# Designing an antibody against a Methylobacterium DUF4926 protein

The target is a DUF4926 domain-containing protein from Methylobacterium.

Target sequence: MSVVAAFARSSPGSPAEIRELDLVRLAVPVRSDAGQDVPAGAVGTVVGIWAGGSGFEVEFSEPFEALATVRSREISDHQPFHG

Starting antibody Fv: VH: QVQLVQSGAEVKKPGASVKVSCKASGYTFTGPFIHWVRQAPGQGLEWMGRIIFSKGITKYAPRLQDRVTMTRDTSTSTVYMELSSLRSEDTAVYYCARLTYGDNSFMRVWGQGTTVTVSS VL: DVVMTQSPLSLPVTLGQPASISCKSSQSLLVFGIENMLNWFQQRPGQSPRRLIYKASNRLSGVPDRFSGSGSGTDFTLKISRVEAEDVGVYYCMQSLQNSRTFGQGTRLEIK

The two are predicted to dock like this:
């Protein structure tokens, strides 16, 4: 039923909304703003959110530092920033 | 290859400001995050902040954020770090650096350091 | 901020013997259950620092294999299996979990 399904999809533990400062890990390579090839598995911090949450600006730190626009389908995993 | 060349030593009085330059050669082959790290005499490394050269986006160490400003000039491939309201505790060697693996063919991409001495 | 604490701060070592440097973080550097956002740097006397290890255990190109990094979460170790004269210097750990990097206090390695 759509109402129950919609409520259930908002539940904790599902693919939750990626927020600013969350860490993300790439599923596939992406091209950085500076033209670097950022490999799958790279880890970065979300520093901007685009288009109602479908695109992200990500500062990668490992294996190297890069800034890229990343789509949600290009992200394999994310976790909340702890602090 | 990427080299980072810094401006020369500075002697300042307490309360003054200092602006250190860091010029990248070969920059067009990379999109660098340029970090500033300082080292007081006989002391360890202290991260001051960084600037993303292509966007000018900065992040500063919280204890310095009220006094530090980082800027860049894309036309000259140069970044600047300005520290205001200088104190004697700011006496240090100031380095600009690429801190990450992405530049591994030249894995020690640090500037030569700029000595800033703050004395009365 | 993530506080990084090194021990010992001074490490005299006999040539050819192993050396071990500890680094502890105030919060876990482990992300995604598999990645430790921890780096090791070496600063030889009179030189700018250089990075030796990233992600706790990965040596950079050109770093001798006598250097190894280990640990996970909050406890990390840099080991030198057989100390050589060129290894004299100060060693720093640095966390890369947060975009605001922090260094440990440094461990000064000397030949005794």
């Amino acid at each position: 039923m759509s109402v129950v399904a919609a409520f259930a999809r908002s539940s904790p533990g599902s693919p939750a909304e990626i927020r600013e400062l969350d860490l993300v890990r790439l599923a596939v390579p992406v091209r950085s703003d500076a033209g670097q090839d950022v490999p799958a598995g790279a880890v970065g911090t979300v520093v901007g959110i685009w288009a109602g949450g479908s695109g992200f600006e990500v500062e990668f730190s490992e294996p190297f530092e890069a800034l890229a626009t990343v789509r949600s389908r290009e992200i394999s995993d994310h976790q909340p920033f702890h602090g | 290859q990427v080299q980072l060349v810094q401006s020369g030593a500075e002697v300042k009085k307490p309360g003054a400001s200092v602006k250190v330059s860091c010029k990248a050669s070969g920059y067009t082959f990379t999109g660098p995050f340029i970090h500033w790290v300082r080292q007081a005499p006989g002391q360890g490394l202290e991260w001051m902040g960084r600037i993303i050269f292509s966007k000018g986006i900065t992040k500063y160490a919280p204890r310095l954020q009220d006094r530090v400003t980082m800027t860049r000039d894309t036309s000259t491939s140069t970044v600047y770090m300005e520290l205001s309201s200088l104190r004697s505790e700011d006496t240090a060697v100031y380095y600009c650096a690429r801190l990450t693996y992405g530049d591994n063919s030249f894995m020690r991409v640090w500037g030569q350091g700029t000595t800033v001495t703050v004395s009365s | 901020d993530v506080v990084m604490t090194q021990s010992p701060l001074s490490l005299p070592v006999t040539l050819g013997q192993p050396a071990s440097i500890s680094c502890k973080s105030s919060q876990s550097l482990l992300v995604f259950g598999i990645e430790n956002m921890l780096n090791w740097f070496q600063q030889r006397p009179g030189q700018s620092p250089r990075r030796l290890i990233y992600k706790a255990s990965n040596r950079l190109s050109g770093v001798p294999d006598r250097f190894s990094g280990s640990g996970s979460g909050t406890d990390f170790t840099l080991k030198i299996s057989r100390v050589e004269a060129e290894d004299v210097g100060v060693y720093y750990c640095m966390q890369s979990l947060q975009n605001s990097r922090t260094f440990g206090q440094g461990t000064r390695l000397e030949i005794k």

All structures here are computed rather than measured, so read every effect on binding as a prediction.

## Design 1

Problem: L:Val31, in CDR-L1, rests against the target's Leu23 and Gln79. (H: and L: mark the heavy and light chains, unprefixed residues are the target's, and each chain is numbered sequentially.) What does L:V31L do?

Solution: Predicted binding is far weaker, so the starting design remains the current lead. The variant has no reliable bound structure to inspect, but the site may be too tight for leucine.

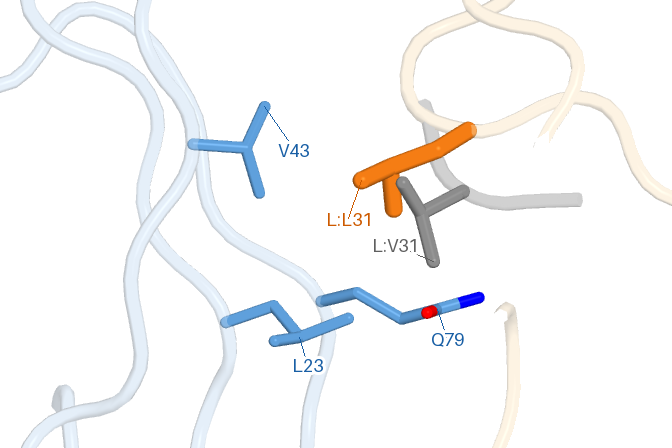
L:V31L near Leu23, Val43 and Gln79, with the old side chain gray, the new one orange and target residues blue. Each close-up shows one of several predicted models, with close polar atoms joined by dashes; the text counts only contacts that most of the models share.

## Design 2

Problem: L:Asn99, in CDR-L3, forms a hydrogen bond with Glu59. How does L:N99L fare?

Solution: Predicted affinity rises, and this design becomes the current lead. Leucine gives up the hydrogen bond and lies against Thr45 and Glu59, while L:Met37 loses its packing on Glu62. Covering these strand residues with a nonpolar side chain seems to be worth more than the polar contact.

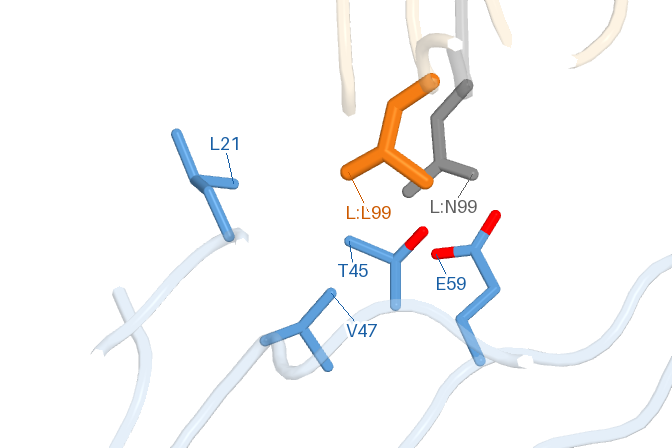
L:N99L with Leu21, Thr45, Val47 and Glu59.

## Design 3

Problem: In the current lead, L:Val31 sits against Leu23 and Val43. What happens when L:V31Y puts an aromatic ring there?

Solution: The result is a large predicted loss, and the antibody cannot be placed on the target with confidence. Both leucine and tyrosine are larger than valine, which suggests that space on this hydrophobic patch is limited.

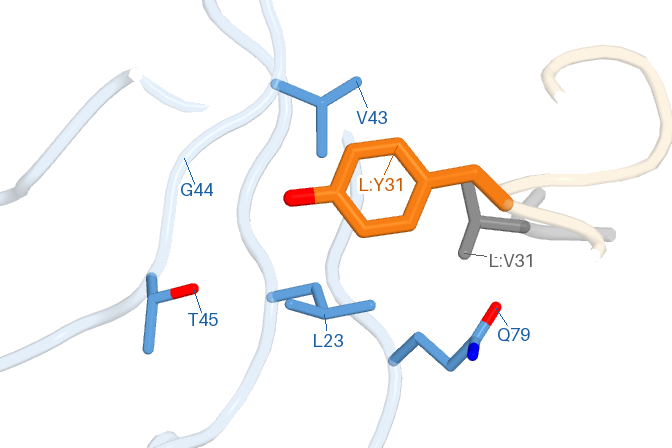
L:V31Y with Leu23, Val43, Gly44, Thr45 and Gln79.

## Design 4

Problem: L:Glu35, in CDR-L1, only grazes Gly41 and Val43. What comes of reversing its charge with L:E35R?

Solution: Predicted affinity decreases. Arginine hydrogen-bonds to the Gly41 backbone and leans on Val43, while H:Lys55 gains a salt bridge to Glu57 and L:Val31 meets Gln79. These added contacts do not explain the loss, though a positive charge near Arg25 might be unfavorable.

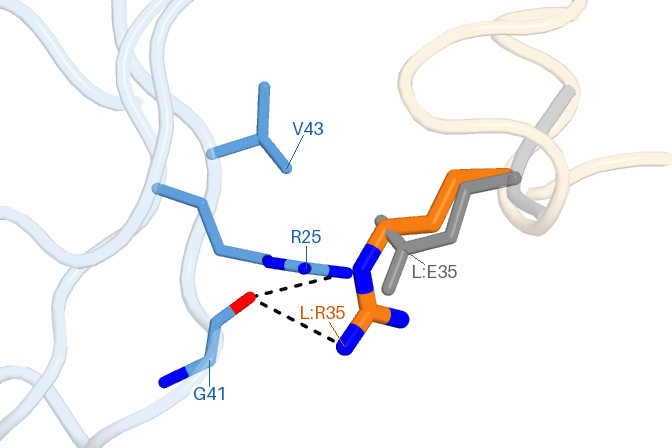
L:E35R with Arg25, Gly41 and Val43.

## Design 5

Problem: L:Leu99 covers Thr45 and Glu59. How does the smaller, more polar side chain of L:L99T compare?

Solution: Predicted binding is weaker, so leucine stays. Threonine makes only faint contact with the same residues. With asparagine also behind leucine, the position appears to favor a nonpolar side chain long enough to reach the strands.

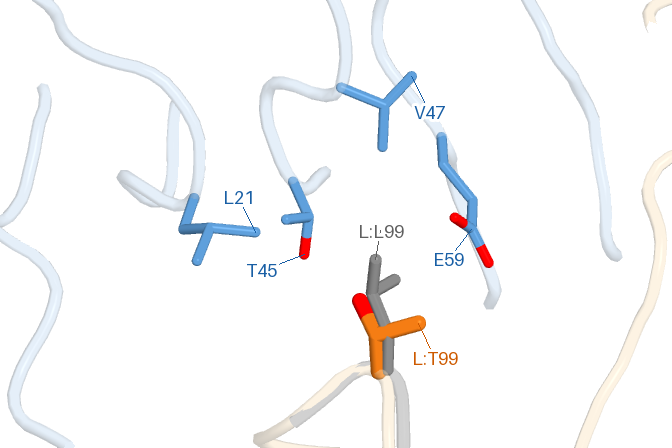
L:L99T with Leu21, Thr45, Val47 and Glu59.

## Design 6

Problem: L:Met37, in CDR-L1, lightly brushes Ser61 and Glu62. What is the effect of L:M37Y?

Solution: Predicted affinity is about the same, and the mutation is not kept. Tyrosine settles against Val43 and Glu62, and L:Leu97 gains contact with Leu23. The cost of accommodating the ring may offset the extra packing.

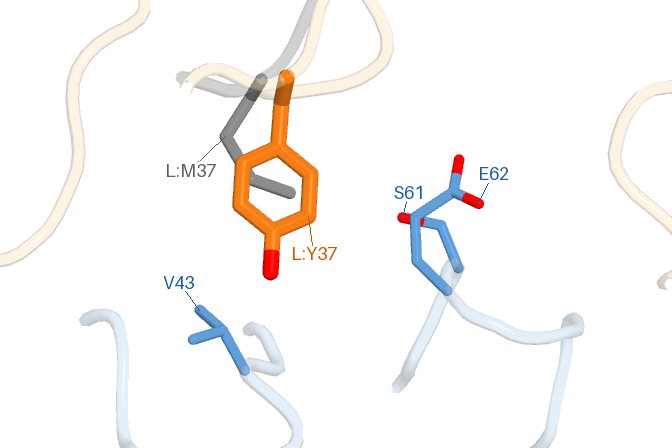
L:M37Y with Val43, Ser61 and Glu62.

## Design 7

Problem: L:Gln27, in CDR-L1, has a glancing contact with His82, near the end of the target chain. Does shortening it with L:Q27T matter?

Solution: Predicted binding hardly changes, and the current lead stands. Threonine makes no consistent contact with the target, so the glutamine probably contributes little in this design.

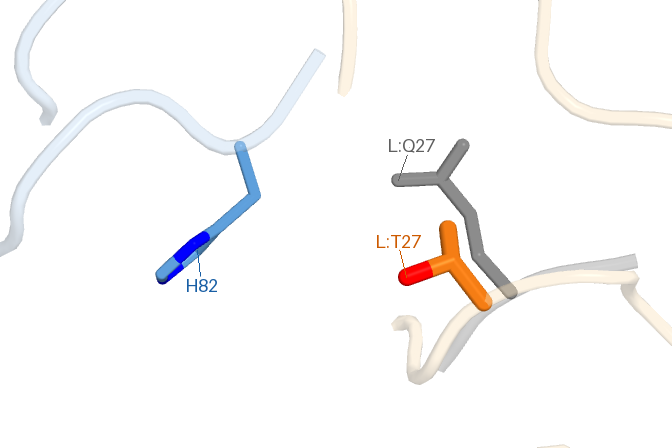
L:Q27T with His82.

## Design 8

Problem: L:Val31 contacts Leu23 and Val43 in the current lead, which carries L:N99L. What does L:V31L do in this background?

Solution: Predicted affinity falls steeply, as in Design 1, and again no dependable complex emerges. The repeated result supports the inference that this site needs the compact, beta-branched shape of valine.

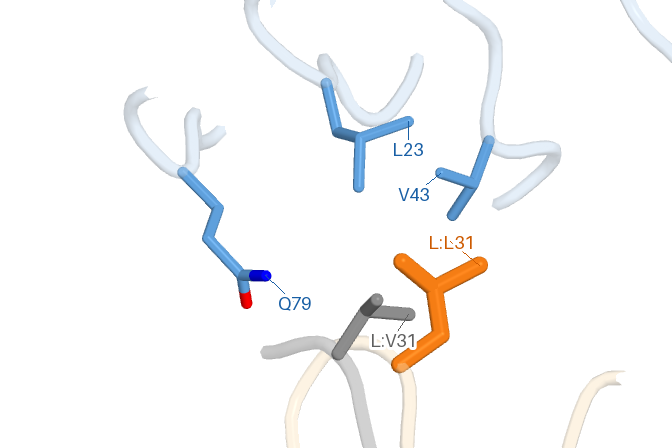
L:V31L with Leu23, Val43 and Gln79.

## Design 9

Problem: H:Ile57, in CDR-H2, just reaches Leu67. What follows when H:I57E makes it acidic?

Solution: This is a predicted loss. The glutamate stays at the fringe of Leu67, and H:Lys55 gains a salt bridge to the target's Glu57. Placing a negative charge near both a leucine and that acidic target residue may cost more than the bridge returns.

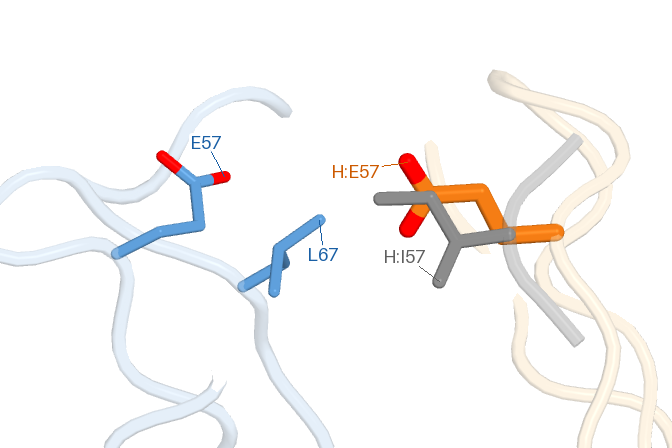
H:I57E with the target's Glu57 and Leu67.

## Design 10

Problem: H:Thr30, in CDR-H1, makes slight contact with Ala34 in a target loop. How does the much bulkier H:T30W perform?

Solution: Predicted affinity holds roughly steady, so threonine is retained. Despite its size, tryptophan also only skims Ala34. The position probably lies at the rim of the interface, with room for bulk but little to bury it against.

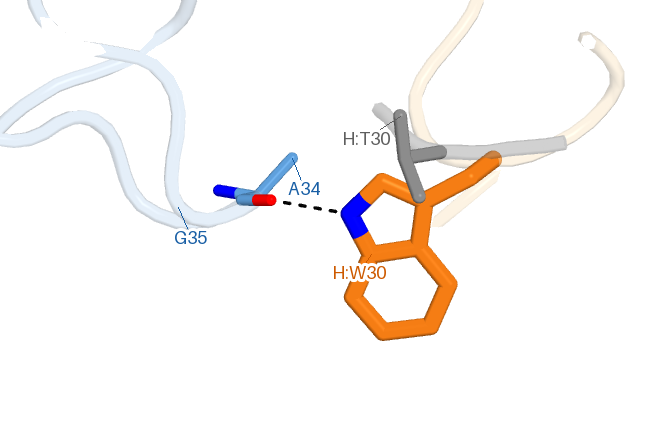
H:T30W with Ala34 and Gly35.

## Design 11

Problem: H:Tyr101, in CDR-H3, has no persistent contact with the target. What happens when H:Y101G removes its side chain?

Solution: Predicted binding is far stronger, making this the current lead. The glycine backbone hydrogen-bonds to the Ser61 backbone and to Glu62, and neighboring H:Gly102 forms a main-chain hydrogen bond with Pro63. Glycine takes little space and allows unusual backbone angles, which likely lets CDR-H3 fit closely against this target loop.

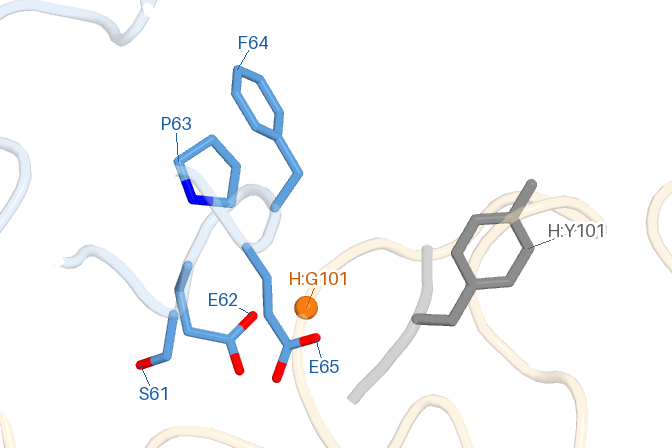
H:Y101G with the target loop from Ser61 to Glu65, the old binder overlaid on the new pose.

## Design 12

Problem: H:Lys55, in CDR-H2, lies against Asp33 and forms a salt bridge with it. What does H:K55Y change?

Solution: There is no clear predicted gain or loss, and lysine stays. Tyrosine gives up the salt bridge but rests on both Asp33 and Leu67. Broader packing apparently makes up for the lost charge pair.

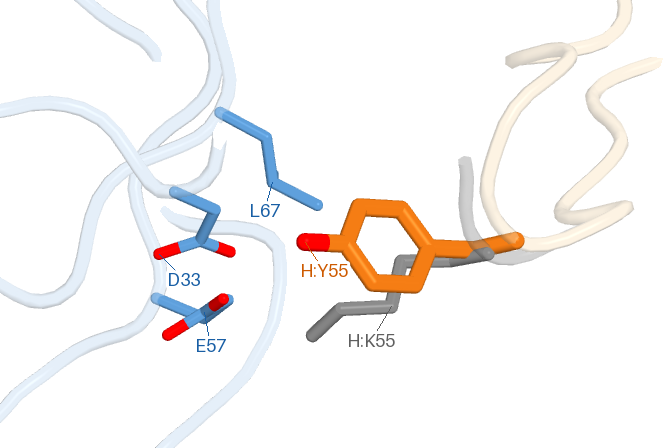
H:K55Y with Asp33, Glu57 and Leu67.

## Design 13

Problem: H:Arg50, also in CDR-H2, forms a salt bridge with Glu59. How does H:R50L turn out?

Solution: Predicted affinity decreases sharply. Leucine finds no stable contact with the target, and L:Leu99 loses its packing on Glu59, although L:Tyr54 now meets Glu62. The long, positive arginine seems to anchor Glu59, balancing its charge and supporting the contacts around it.

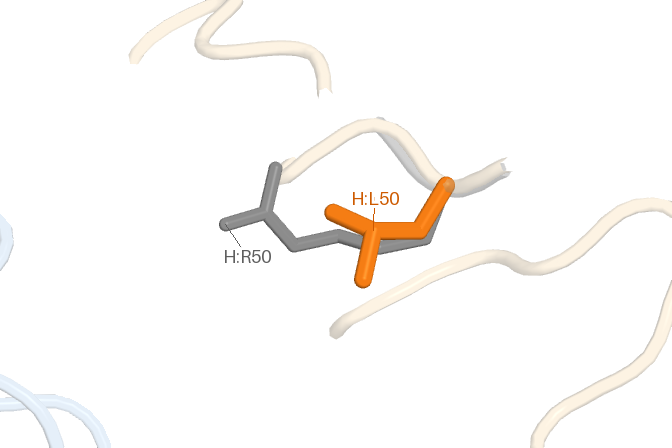
H:R50L with the old binder overlaid on the new pose and no target residue within drawing range.

## Design 14

Problem: L:Phe32, in CDR-L1, nestles among Leu23, Val24, Arg25, Val43, Asp77, His78 and Gln79, and its backbone hydrogen-bonds to Gln79. What is the effect of L:F32R?

Solution: A large predicted loss follows, with no trustworthy bound arrangement. A flexible, charged arginine is probably a poor match for this partly hydrophobic pocket, and Arg25 may repel it even with Asp77 nearby.

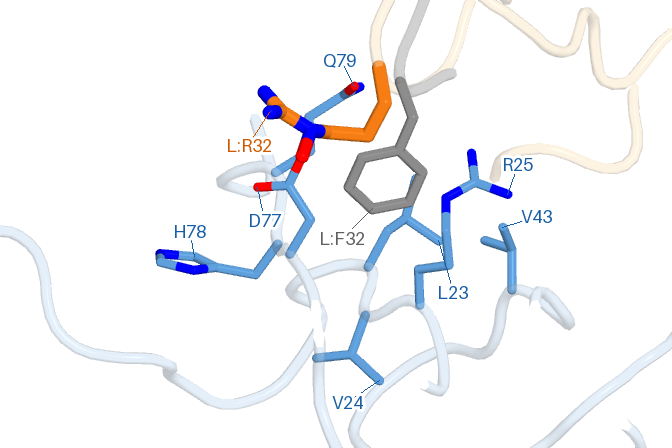
L:F32R with Leu23, Val24, Arg25, Val43, Asp77, His78 and Gln79.

## Design 15

Problem: H:Leu99, in CDR-H3, is in marginal contact with Glu65. What does H:L99N do, making it polar at a similar size?

Solution: Predicted affinity increases, and this design takes over as the current lead. H:Asn99 and H:Phe106 now press against Glu65, while H:Asn104 hydrogen-bonds to Glu62 and, backbone to backbone, to Pro63. In exchange, H:Thr100 loses its hydrogen bond to Glu65, and H:Gly101 loses those to Ser61 and Glu62. An amide may suit the acidic surroundings better than leucine, though the benefit could also come from the reorganized loop contacts.

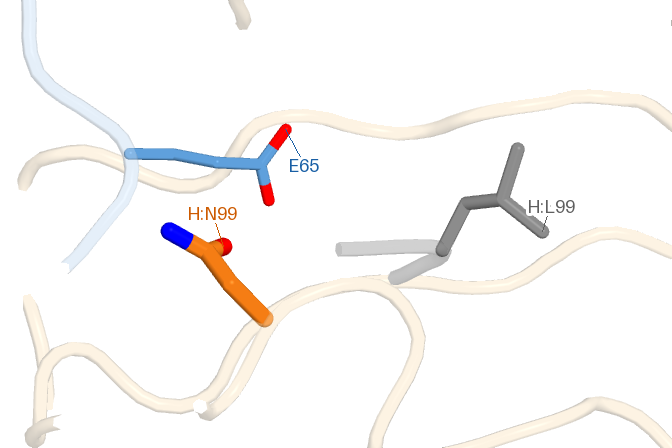
H:L99N with Glu65, the old binder overlaid on the new pose.

## Design 16

Problem: L:Phe32 still fills the pocket lined by Leu23 to Arg25, Val43 and Asp77 to Gln79. How does the smaller, polar ring of L:F32H compare?

Solution: Predicted binding is weaker, so phenylalanine stays. Histidine keeps the backbone bond to Gln79 and hydrogen-bonds to Arg25, but its packing shrinks to Arg25 and Asp77. Arg25 also gains a hydrogen bond with the L:Val31 backbone and a salt bridge with L:Glu35, and L:Leu97 meets Leu23. These additions apparently cannot replace a well-buried nonpolar ring.

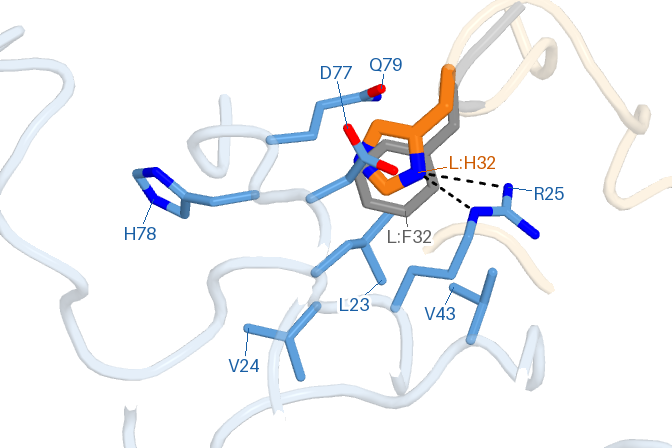
L:F32H with Leu23, Val24, Arg25, Val43, Asp77, His78 and Gln79.

## What this target wants from a binder

The best design overall is Design 15, which carries L:N99L, H:Y101G and H:L99N. Its interface is modeled with confidence, and its predicted binding is far stronger than that of the starting antibody.

Final sequence: VH: QVQLVQSGAEVKKPGASVKVSCKASGYTFTGPFIHWVRQAPGQGLEWMGRIIFSKGITKYAPRLQDRVTMTRDTSTSTVYMELSSLRSEDTAVYYCARNTGGDNSFMRVWGQGTTVTVSS VL: DVVMTQSPLSLPVTLGQPASISCKSSQSLLVFGIENMLNWFQQRPGQSPRRLIYKASNRLSGVPDRFSGSGSGTDFTLKISRVEAEDVGVYYCMQSLQLSRTFGQGTRLEIK

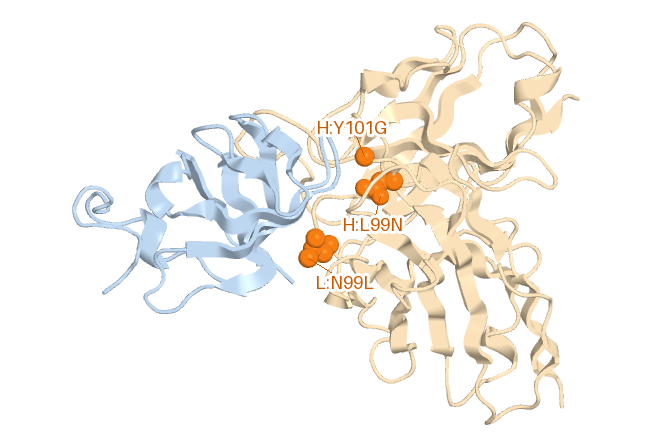
The whole final complex, with the target pale blue, the binder pale orange and side chains that differ from the start as orange spheres.

On the target's strands, the predictions favor well-fitted nonpolar side chains from the light chain: the ring of L:Phe32 in its pocket, compact L:Val31 against Leu23 and Val43, and L:Leu99 across Thr45 and Glu59.

Along the acidic stretch from Glu59 to Glu65, they favor positive and polar partners. H:Arg50 pairs with Glu59, H:His35 hydrogen-bonds to Glu65, and in the final model L:Arg51 pairs with Glu62. CDR-H3 does best with small, flexible H:Gly101 and polar H:Asn99, which appear to help its backbone meet the target loop. L:Gln27, L:Met37, H:Thr30 and H:Lys55 each tolerate the one replacement tried, without a predicted gain.

The predictions argue against enlarging L:Val31, putting polar or charged residues in place of L:Phe32 or L:Leu99, and removing the charge of H:Arg50. They also disfavor new charges near like charges on the target, as in L:E35R and H:I57E, even when extra contacts appear.